# An Antibody Fv on a Crinkler N-Terminal Domain Protein

The surface covered by this antibody Fv combines loops, short helical stretches and the C-terminal end of its target, a Crinkler effector protein N-terminal domain-containing protein from Mucoromycota. All structures and binding outcomes described here are computed, not measured.

Target sequence: MFHSSPMDIDLKIFCLVEGEPISMAFSVKVSSADTDDDLKKVIKAEKSPRFDDIAADELKLWRVSIPYIPTNRDITVSLDSLDIKEQLDPISVIADVFQESPAKRAIHIMGSAASIR

Starting Fv: VH: DVQLQESGPSLVKPSQTLSLTCSVTGDSVSRGRRSWIRKFPGNRLEYMGYVGSNGKTYYNPSLKSRISITRDTSKNQYYLDLNSVTTEDTATYYCANERLDYWGQGTLVTVSA VL: DIVLTQSPATLSVTPGNSVSLSCRASQSVKQYLHWYQQKSHESPRLLIKFASTSVSGIPSRFSGSGSGTDFTLSINSVETEDFGMYFCQQDVQKPPTFGGGTKLEIK

Folding the sequences together gives this model.
């Protein structure tokens, strides 16, 4: 009989704000039980005060896979340039987004302010 | 290949409205934020405001309700209106893109009786 | 508003020598600090973005460093074309603000 015990684990995920260079990617620590909306709050806190005046619904999060390697640190990535991306549902949990450990040496989440396009 | 160019009067009388046009080539005026910046005599730069891709604007509180930034996508232009000018508004006016990495050549506007 | 204070106001240098220009913020701007050059009768030109990130087409003799409140623009082996005004600018919060500038002139 399979019984999957829920286990909250800490995940380190790498995030990037759209329009900033890859060198400004940053890690955040979240619980696998946190929602994507909780992740948004952690990202805003890490980037304070840059997003302090942004309404909760203006910061959108995207699952991405952007290599983090020495030769690309100065590249600025836009969401429009990514072939593979998925906007996160605010109520889903991190465990559903990262069913396996996040890939090494990659940016996993991109945040975008919806008021700027 | 992106270029921005300011145009408008070089002399405006006090209490009038200063109106400038930024013509954009090599890019759509609707992409990103379109900014106005001015440089006063003595080399002080002031960010004035922007119109965003969705038409939403931001204005520097220092300009209060005197400023209006609008755009016309059919002409690929955007505009600055600054009301009730005084001699303190004498400056070189620049238009620039969202990241402030492309600037127009600048146009000097003198406010004088 | 965040105040950016640049020093010195004027910096005289012989071509071939290296210089450093200072920008200090009244509160932390993290890495959201950018450097511009403006030569006589020209518009500002972006040199360095995000404190230390190079800009395409800018000579490698320009470099930036710092984080938080203290920032430096370095010009290694100044050339005659480098003389002019240099401004720092923050956009960590609105309104974006600029420093008062440093004039780089021939000694």
């Amino acid at each position: 009989m399979f019984h999957s015990s829920p286990m909250d684990i800490d995940l380190k995920i790498f995030c990037l704000v759209e329009g900033e260079p890859i060198s400004m990617a940053f890690s955040v620590k979240v619980s696998s039980a946190d929602t994507d909306d909780d992740l948004k709050k952690v990202i805003k806190a890490e980037k304070s005060p840059r997003f302090d005046d942004i309404a909760a619904d203006e910061l959108k999060l995207w699952r991405v896979s952007i290599p983090y390697i020495p030769t690309n640190r100065d590249i600025t990535v836009s969401l429009d340039s990514l072939d593979i991306k998925e906007q996160l549902d605010p109520i889903s949990v991190i465990a559903d987004v990262f069913q396996e450990s996040p890939a090494k040496r990659a940016i996993h989440i991109m945040g975008s302010a919806a008021s700027i396009r | 290949d992106v270029q921005l160019q300011e145009s408008g009067p070089s002399l405006v009388k006090p209490s009038q409205t200063l109106s400038l046009t930024c013509s954009v080539t090599g890019d759509s005026v609707s992409r990103g934020r379109r900014s106005w910046i001015r440089k006063f005599p003595g080399n002080r730069l002031e960010y004035m405001g922007y119109v965003g891709s969705n038409g939403k604007t931001y204005y520097n509180p220092s300009l209060k309700s005197r400023i209006s930034i609008t755009r016309d996508t059919s002409k690929n232009q955007y505009y600055l209106d600054l009301n009730s000018v005084t001699t303190e508004d004498t400056a070189t006016y620049y238009c620039a893109n969202e990241r402030l990495d492309y600037w127009g050549q600048g146009t000097l506007v003198t406010v004088s009786a | 508003d965040i105040v950016l204070t640049q020093s010195p106001a004027t910096l005289s240098v012989t071509p071939g020598n290296s210089v450093s220009l200072s920008c200090r913020a009244s509160q932390s701007v993290k890495q959201y600090l950018h450097w511009y050059q403006q030569k006589s009768h020209e518009s500002p030109r972006l040199l360095i973005k995000f404190a230390s990130t190079s800009v395409s087409g800018i000579p490698s003799r320009f470099s930036g460093s710092g984080s938080g409140t203290d920032f430096t623009l370095s010009i290694n082996s100044v050339e005659t074309e480098d003389f002019g005004m240099y401004f720092c600018q923050q956009d960590v919060q609105k309104p974006p603000t600029f420093g008062g500038g440093t004039k780089l002139e021939i000694k």

Binder residues carry H: or L: for the heavy or light chain, and target residues have no prefix. Numbering is sequential along each chain. Each mutant is built on and compared with the reference, the best design so far.

## The Arg50 region and the heavy-chain loops

L:Tyr32→Leu + L:Val92→Gly is predicted to weaken binding sharply. In the starting design, L:Tyr32 in CDR-L1 hydrogen-bonds to Glu20 and Lys47 and packs against Glu20, Met24 and Arg50, while L:Val92 in CDR-L3 covers Pro49 and Arg50. Leucine has no hydroxyl and glycine no side chain, which may explain why the mutant has no reliable bound position.

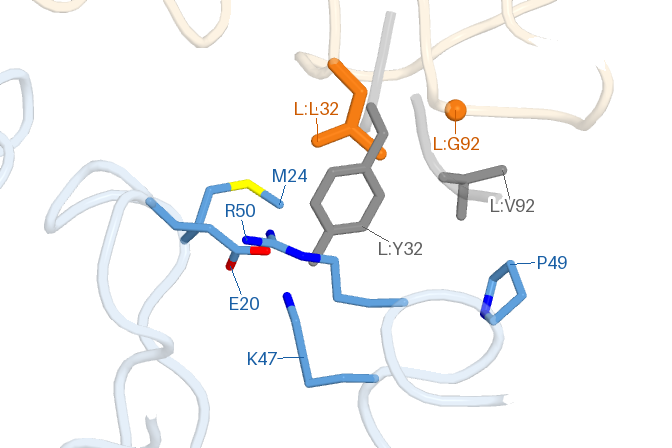
L:Tyr32→Leu + L:Val92→Gly near Glu20, Lys47, Pro49 and Arg50, with old side chains gray, new ones orange and target residues blue. Dashes in these pictures mark polar contacts in a single prediction; a bond that most other predictions lack is treated as absent in the text.

H:Arg33→Tyr + H:Arg99→Thr gives a predicted gain and becomes the reference. H:Arg33 in CDR-H1 rests on Ile116, and H:Arg99 in CDR-H3 hydrogen-bonds to the Gly19 backbone. Neither replacement touches the target steadily, so the contacts do not explain the improvement.

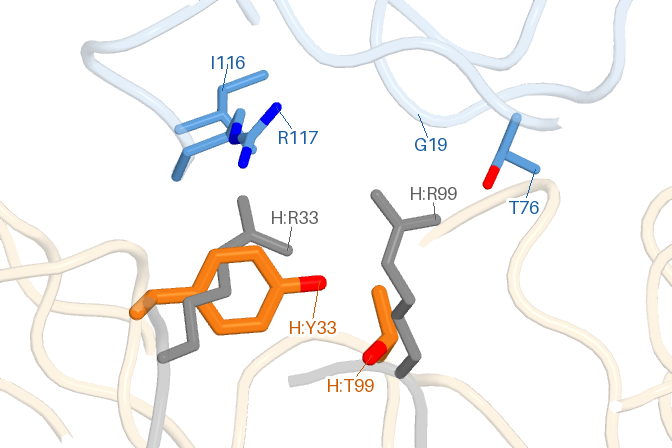
H:Arg33→Tyr + H:Arg99→Thr with Gly19, Ile116 and Arg117.

H:Lys56→Gln + H:Glu98→Trp badly underperforms in silico. Neutral glutamine cannot keep the salt bridge from CDR-H2 to Glu58, and tryptophan adds bulk at a CDR-H3 position that has no steady contact. Either could be why no convincing complex emerges.

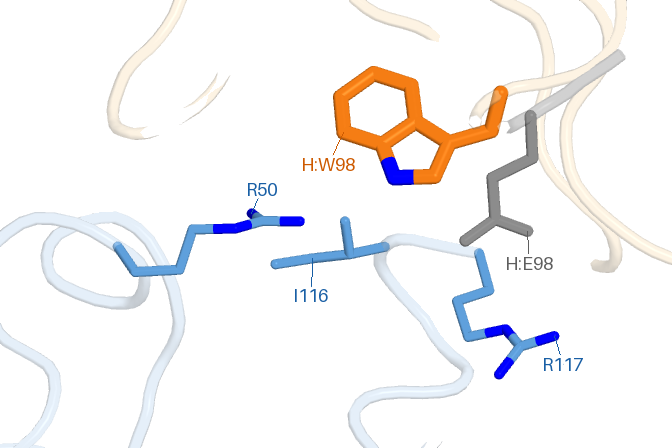
H:Glu98→Trp overlaid on the reference pose, near Arg50, Ile116 and Arg117.

L:Lys30→Ser + L:Lys49→Phe brings a large predicted loss. L:Lys30 in CDR-L1 hydrogen-bonds to the Ser48 backbone, while the framework residue L:Lys49 only grazes Thr76. Serine may be too short to reach that backbone, and both positive charges disappear, but the mutant's placement is too uncertain to tell which matters.

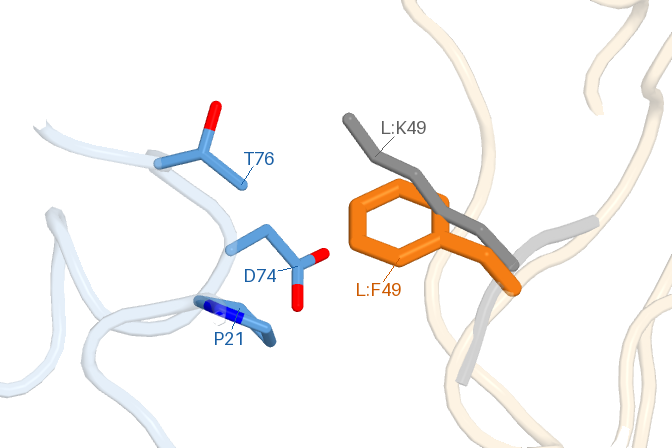
L:Lys49→Phe overlaid on the reference pose, near Pro21, Asp74 and Thr76.

## The Glu20–Met24 patch

H:Tyr33→His + L:Tyr32→Met + L:Phe50→Leu + L:Val92→Glu is predicted to weaken binding greatly. H:Tyr33 has no steady contact to lose, but L:Phe50 in CDR-L2 lies on Glu20, Pro21 and Met24, a patch it shares with L:Tyr32. Both rings give way to aliphatic chains, and a charge replaces the valine against Pro49. The Fv no longer docks convincingly, plausibly for want of this packing.

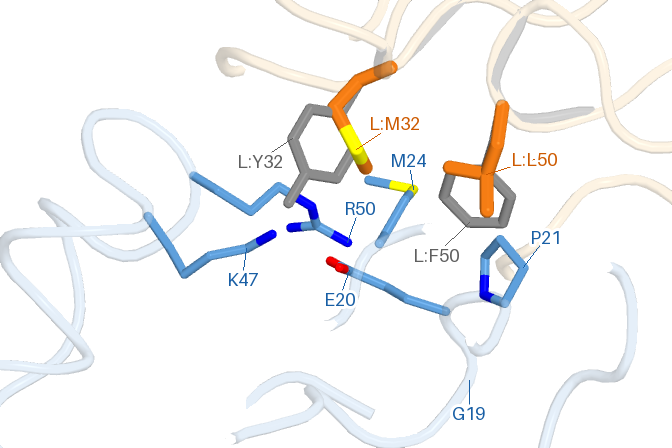
L:Tyr32→Met + L:Phe50→Leu overlaid on the reference pose, near Glu20, Pro21, Met24 and Lys47.

H:Tyr33→Pro + H:Ser53→Leu + L:Tyr32→Met + L:Phe50→Lys also underperforms by a wide margin in silico, with no dependable binding geometry. The same light-chain rings are removed, though the heavy chain may share the blame. Proline constrains CDR-H1, and leucine enlarges a CDR-H2 residue that just brushes Ala114 and Arg117.

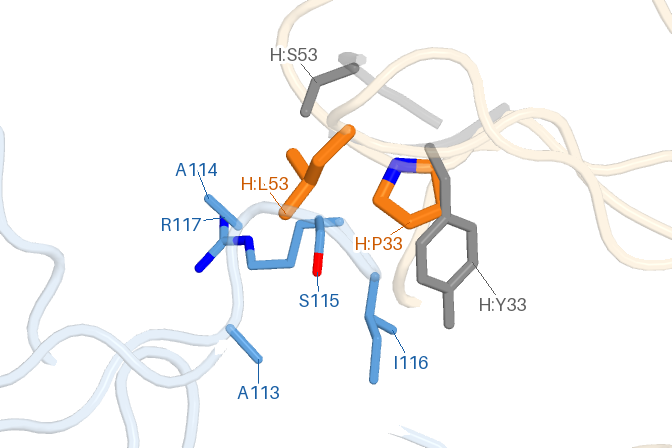
H:Ser53→Leu + H:Tyr33→Pro overlaid on the reference pose, beside Ala113 through Arg117.

## The target's C-terminus

For H:Tyr33→Phe + H:Gly52→Tyr, the predicted loss is severe. Neither original residue contacts the target steadily, and the mutant cannot be placed with confidence, so contacts offer no explanation. A ring in place of glycine might crowd or reshape CDR-H2.

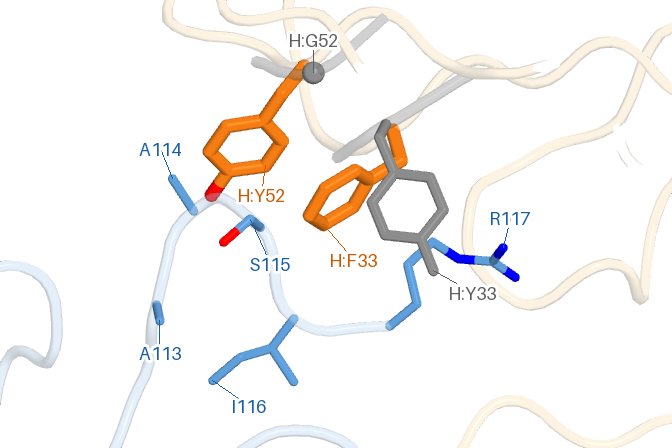
H:Tyr33→Phe + H:Gly52→Tyr beside Ala113 through Arg117.

H:Arg31→Ser + H:Tyr33→Thr + L:Val92→Ile + L:Pro96→Trp outperforms the reference in silico and replaces it. H:Ser31 gives up the arginine's salt bridge to Asp80 and lightly touches Arg117. Unlike the tyrosine, H:Thr33 hydrogen-bonds to the backbone of Ile116 and Arg117, including a main-chain pairing with Arg117. H:Glu98 now packs on Ile116.

In CDR-L3, L:Ile92 extends the packing from Pro49 to Arg50, and L:Trp96 skims Arg50 where proline made no steady contact. Smaller CDR-H1 side chains may let the target's tail approach, although no substitution can be credited alone.

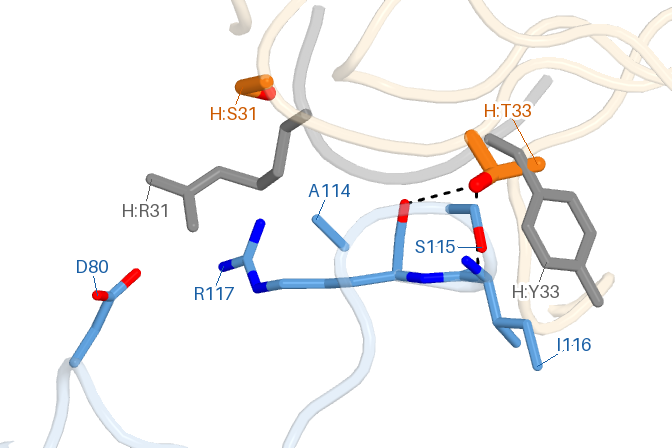
H:Tyr33→Thr + H:Arg31→Ser with Asp80 and Ala114 through Arg117.

H:Thr33→Asp + H:Ser53→Met is predicted to weaken binding. Aspartate keeps none of the threonine's bonds to the tail, and methionine merely packs on Ala114, whose backbone the serine hydrogen-bonds. Exposed backbone carbonyls need donors, which a hydroxyl supplies and these side chains do not.

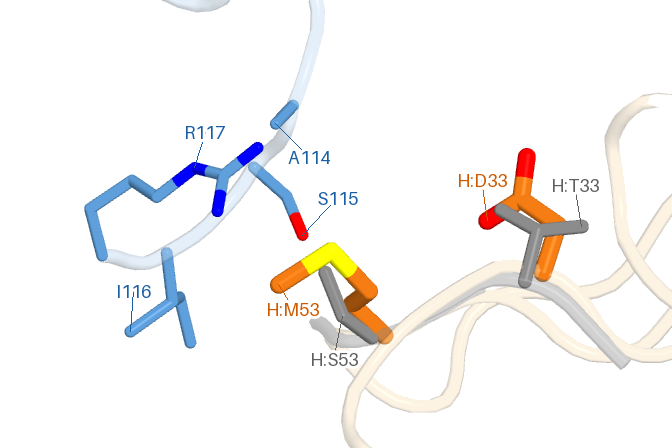
H:Thr33→Asp + H:Ser53→Met beside Ala114 through Arg117.

## Ser48, Asp53 and their surroundings

With H:Asn54→Met + L:Lys30→His, the result is a predicted loss. Methionine in CDR-H2 drops the asparagine's packing on Ser115, and neighboring H:Ser53 loses its bond to Ala114. Histidine only grazes Ser48, suggesting that lysine's reach matters for the backbone hydrogen bond there.

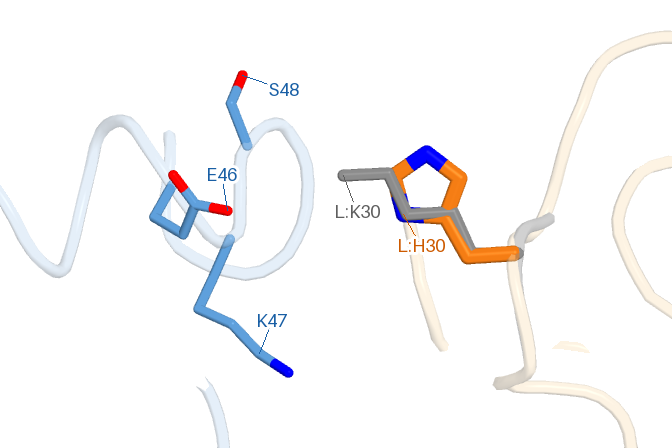
L:Lys30→His with Glu46, Lys47 and Ser48.

H:Glu98→Arg + L:Lys94→Leu is predicted to strengthen binding and is carried forward. The salt bridge to Asp53 changes chains: L:Leu94 in CDR-L3 keeps only the lysine's packing there, while H:Arg98 supplies the positive charge. The arginine still packs on Ile116, but gives up the glutamate's contacts with Arg117 and sits near the like-charged Arg50.

Elsewhere, H:Tyr50 gains a hydrogen bond to Asp53, H:Ser53 shifts its bond from Ala114 to the Ser115 backbone, and L:Lys49 loses one to Thr76. Better pairing of the Asp53 carboxylate may outweigh the costs.

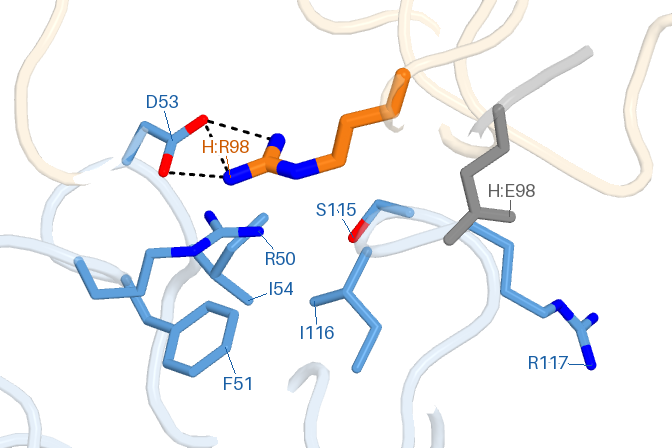
H:Glu98→Arg with Arg50, Asp53, Ile116 and Arg117.

H:Thr33→Asn + H:Tyr50→Lys underperforms in silico. In the reference, H:Thr33 now bonds to the Ser115 and Arg117 backbone, and asparagine preserves this. Lysine in CDR-H2 turns the Asp53 hydrogen bond into a salt bridge, and H:Arg98 gains packing on Arg117. However, H:Ser31 loses a bond to Arg117 and H:Ser53 releases Ala114 and Ser115, so a looser hold on the tail is the likely cost.

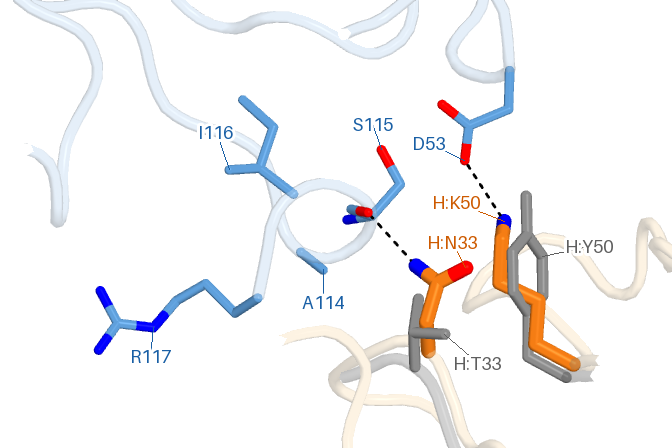
H:Thr33→Asn + H:Tyr50→Lys with Asp53 and Ala114 through Arg117.

## CDR-L3 at Pro49 and Arg50

L:Tyr32→Leu + L:Asp91→Asn produces a steep predicted loss and no trustworthy model of the complex. L:Asp91 holds Arg50 through a salt bridge and a backbone hydrogen bond. Asparagine removes the charge, while leucine removes the ring that packs on the same arginine and the hydroxyl serving Glu20 and Lys47.

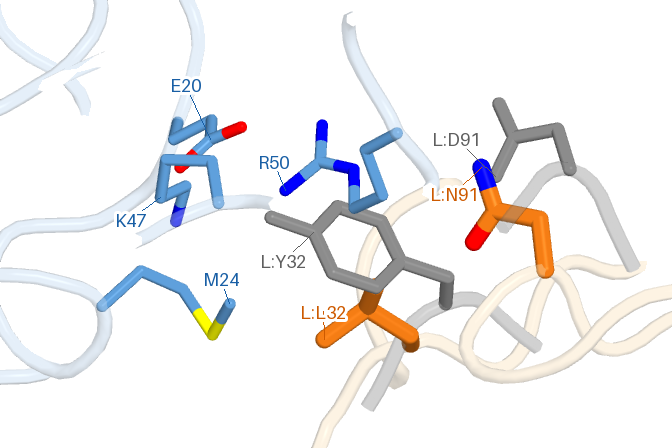
L:Tyr32→Leu + L:Asp91→Asn with Glu20, Met24, Lys47 and Arg50.

H:Ser53→Gly + L:Ile92→Leu is predicted to weaken binding substantially. Glycine loses the serine's contacts with Ala114 and Ser115. Leucine still packs on Pro49 and Arg50, but lacks the isoleucine's main-chain hydrogen bond to Arg50. A β-branched side chain may help position that backbone, though the pair of changes leaves this unproven.

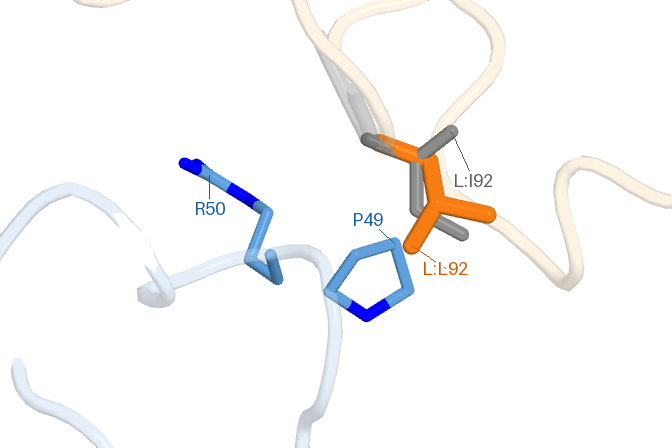
L:Ile92→Leu with Pro49 and Arg50.

## The acidic residues Glu58 and Asp74

H:Thr33→Arg + H:Asn54→Ser + L:Thr53→Val + L:Ser54→Leu yields a predicted loss. H:Arg33 bonds and packs with Ser115 and forms a salt bridge to Asp53, but the main-chain pairing with Arg117 goes. H:Arg98 loses its own bridge while gaining packing on Arg117, and H:Ser53 loses its Ser115 bond. H:Ser54 does not keep the hydrogen bond that asparagine makes to Glu58 in this reference.

In CDR-L2, both hydroxyls that bond to Asp74 are gone. Valine packs on Pro21 and Asp74, and leucine makes no steady contact. The added packing apparently cannot repay the lost polar partners.

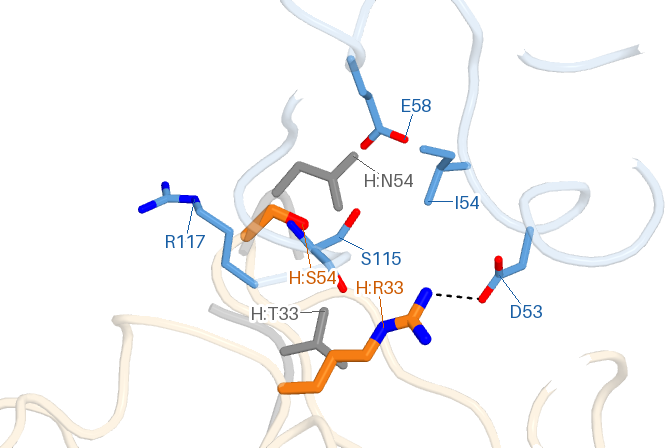
H:Thr33→Arg + H:Asn54→Ser with Asp53, Glu58, Ser115 and Arg117.

H:Asn54→Phe + L:Ile92→Lys falls far short of the reference in silico, and its position on the target is unresolved. Phenylalanine cannot donate a hydrogen bond to Glu58. Lysine puts a positive charge where isoleucine packs on Pro49 and Arg50, and may repel the arginine.

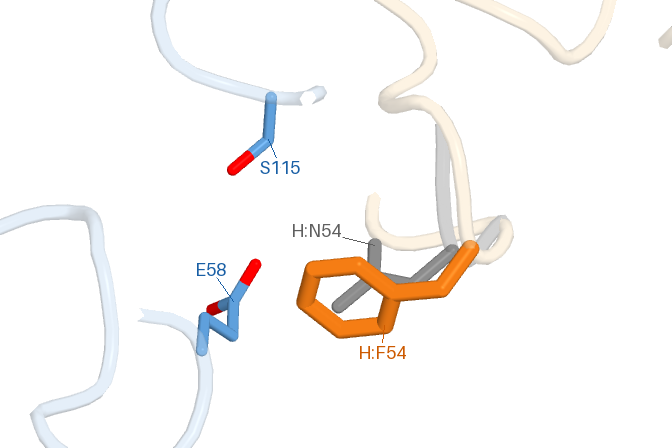
H:Asn54→Phe overlaid on the reference pose, near Glu58 and Ser115.

## The interface as a whole

The best design is the reference established by H:Glu98→Arg + L:Lys94→Leu. Relative to the start, it also carries H:Arg31→Ser + H:Arg33→Thr + H:Arg99→Thr + L:Val92→Ile + L:Pro96→Trp. Its interface is modelled with confidence, and its predicted gain over the starting Fv is large.

Final Fv: VH: DVQLQESGPSLVKPSQTLSLTCSVTGDSVSSGTRSWIRKFPGNRLEYMGYVGSNGKTYYNPSLKSRISITRDTSKNQYYLDLNSVTTEDTATYYCANRTLDYWGQGTLVTVSA VL: DIVLTQSPATLSVTPGNSVSLSCRASQSVKQYLHWYQQKSHESPRLLIKFASTSVSGIPSRFSGSGSGTDFTLSINSVETEDFGMYFCQQDIQLPWTFGGGTKLEIK

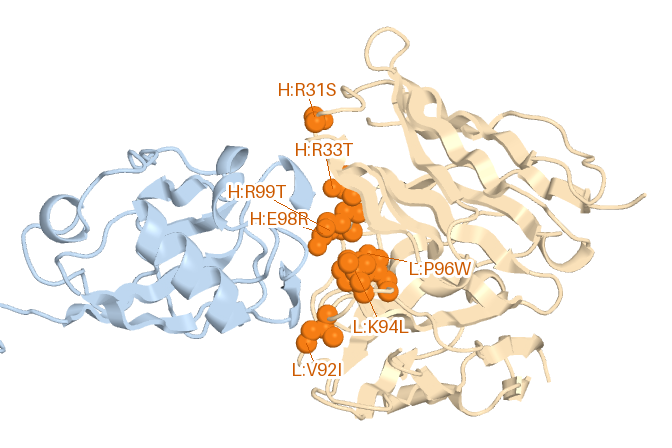
The final complex, with the target pale blue, the binder pale orange and side chains that differ from the start as orange spheres.

Since every mutant combines substitutions, preferences at single positions remain inferences. On the light chain, the predictions favor the aromatic L:Tyr32 and L:Phe50 over Glu20 through Met24, with the tyrosine also bonding to Lys47. Arg50 is best met by the acidic L:Asp91 and the β-branched, nonpolar L:Ile92. A long donor at L:Lys30 suits the Ser48 backbone, and hydroxyls at L:Thr53 and L:Ser54 suit Asp74.

On the heavy chain, they favor small polar residues, H:Ser31, H:Thr33 and H:Ser53, along the target's C-terminal backbone, and the amide of H:Asn54 toward Glu58. Asp53 is best served by H:Arg98 and H:Tyr50, with L:Leu94 packed alongside.

The predictions argue against removing the light-chain rings, placing a charge at L:92, or trading hydrogen-bond donors for hydrophobic bulk in CDR-H2 and CDR-L2. They also disfavor new salt bridges to Asp53 that come at the expense of backbone bonds to the target's tail.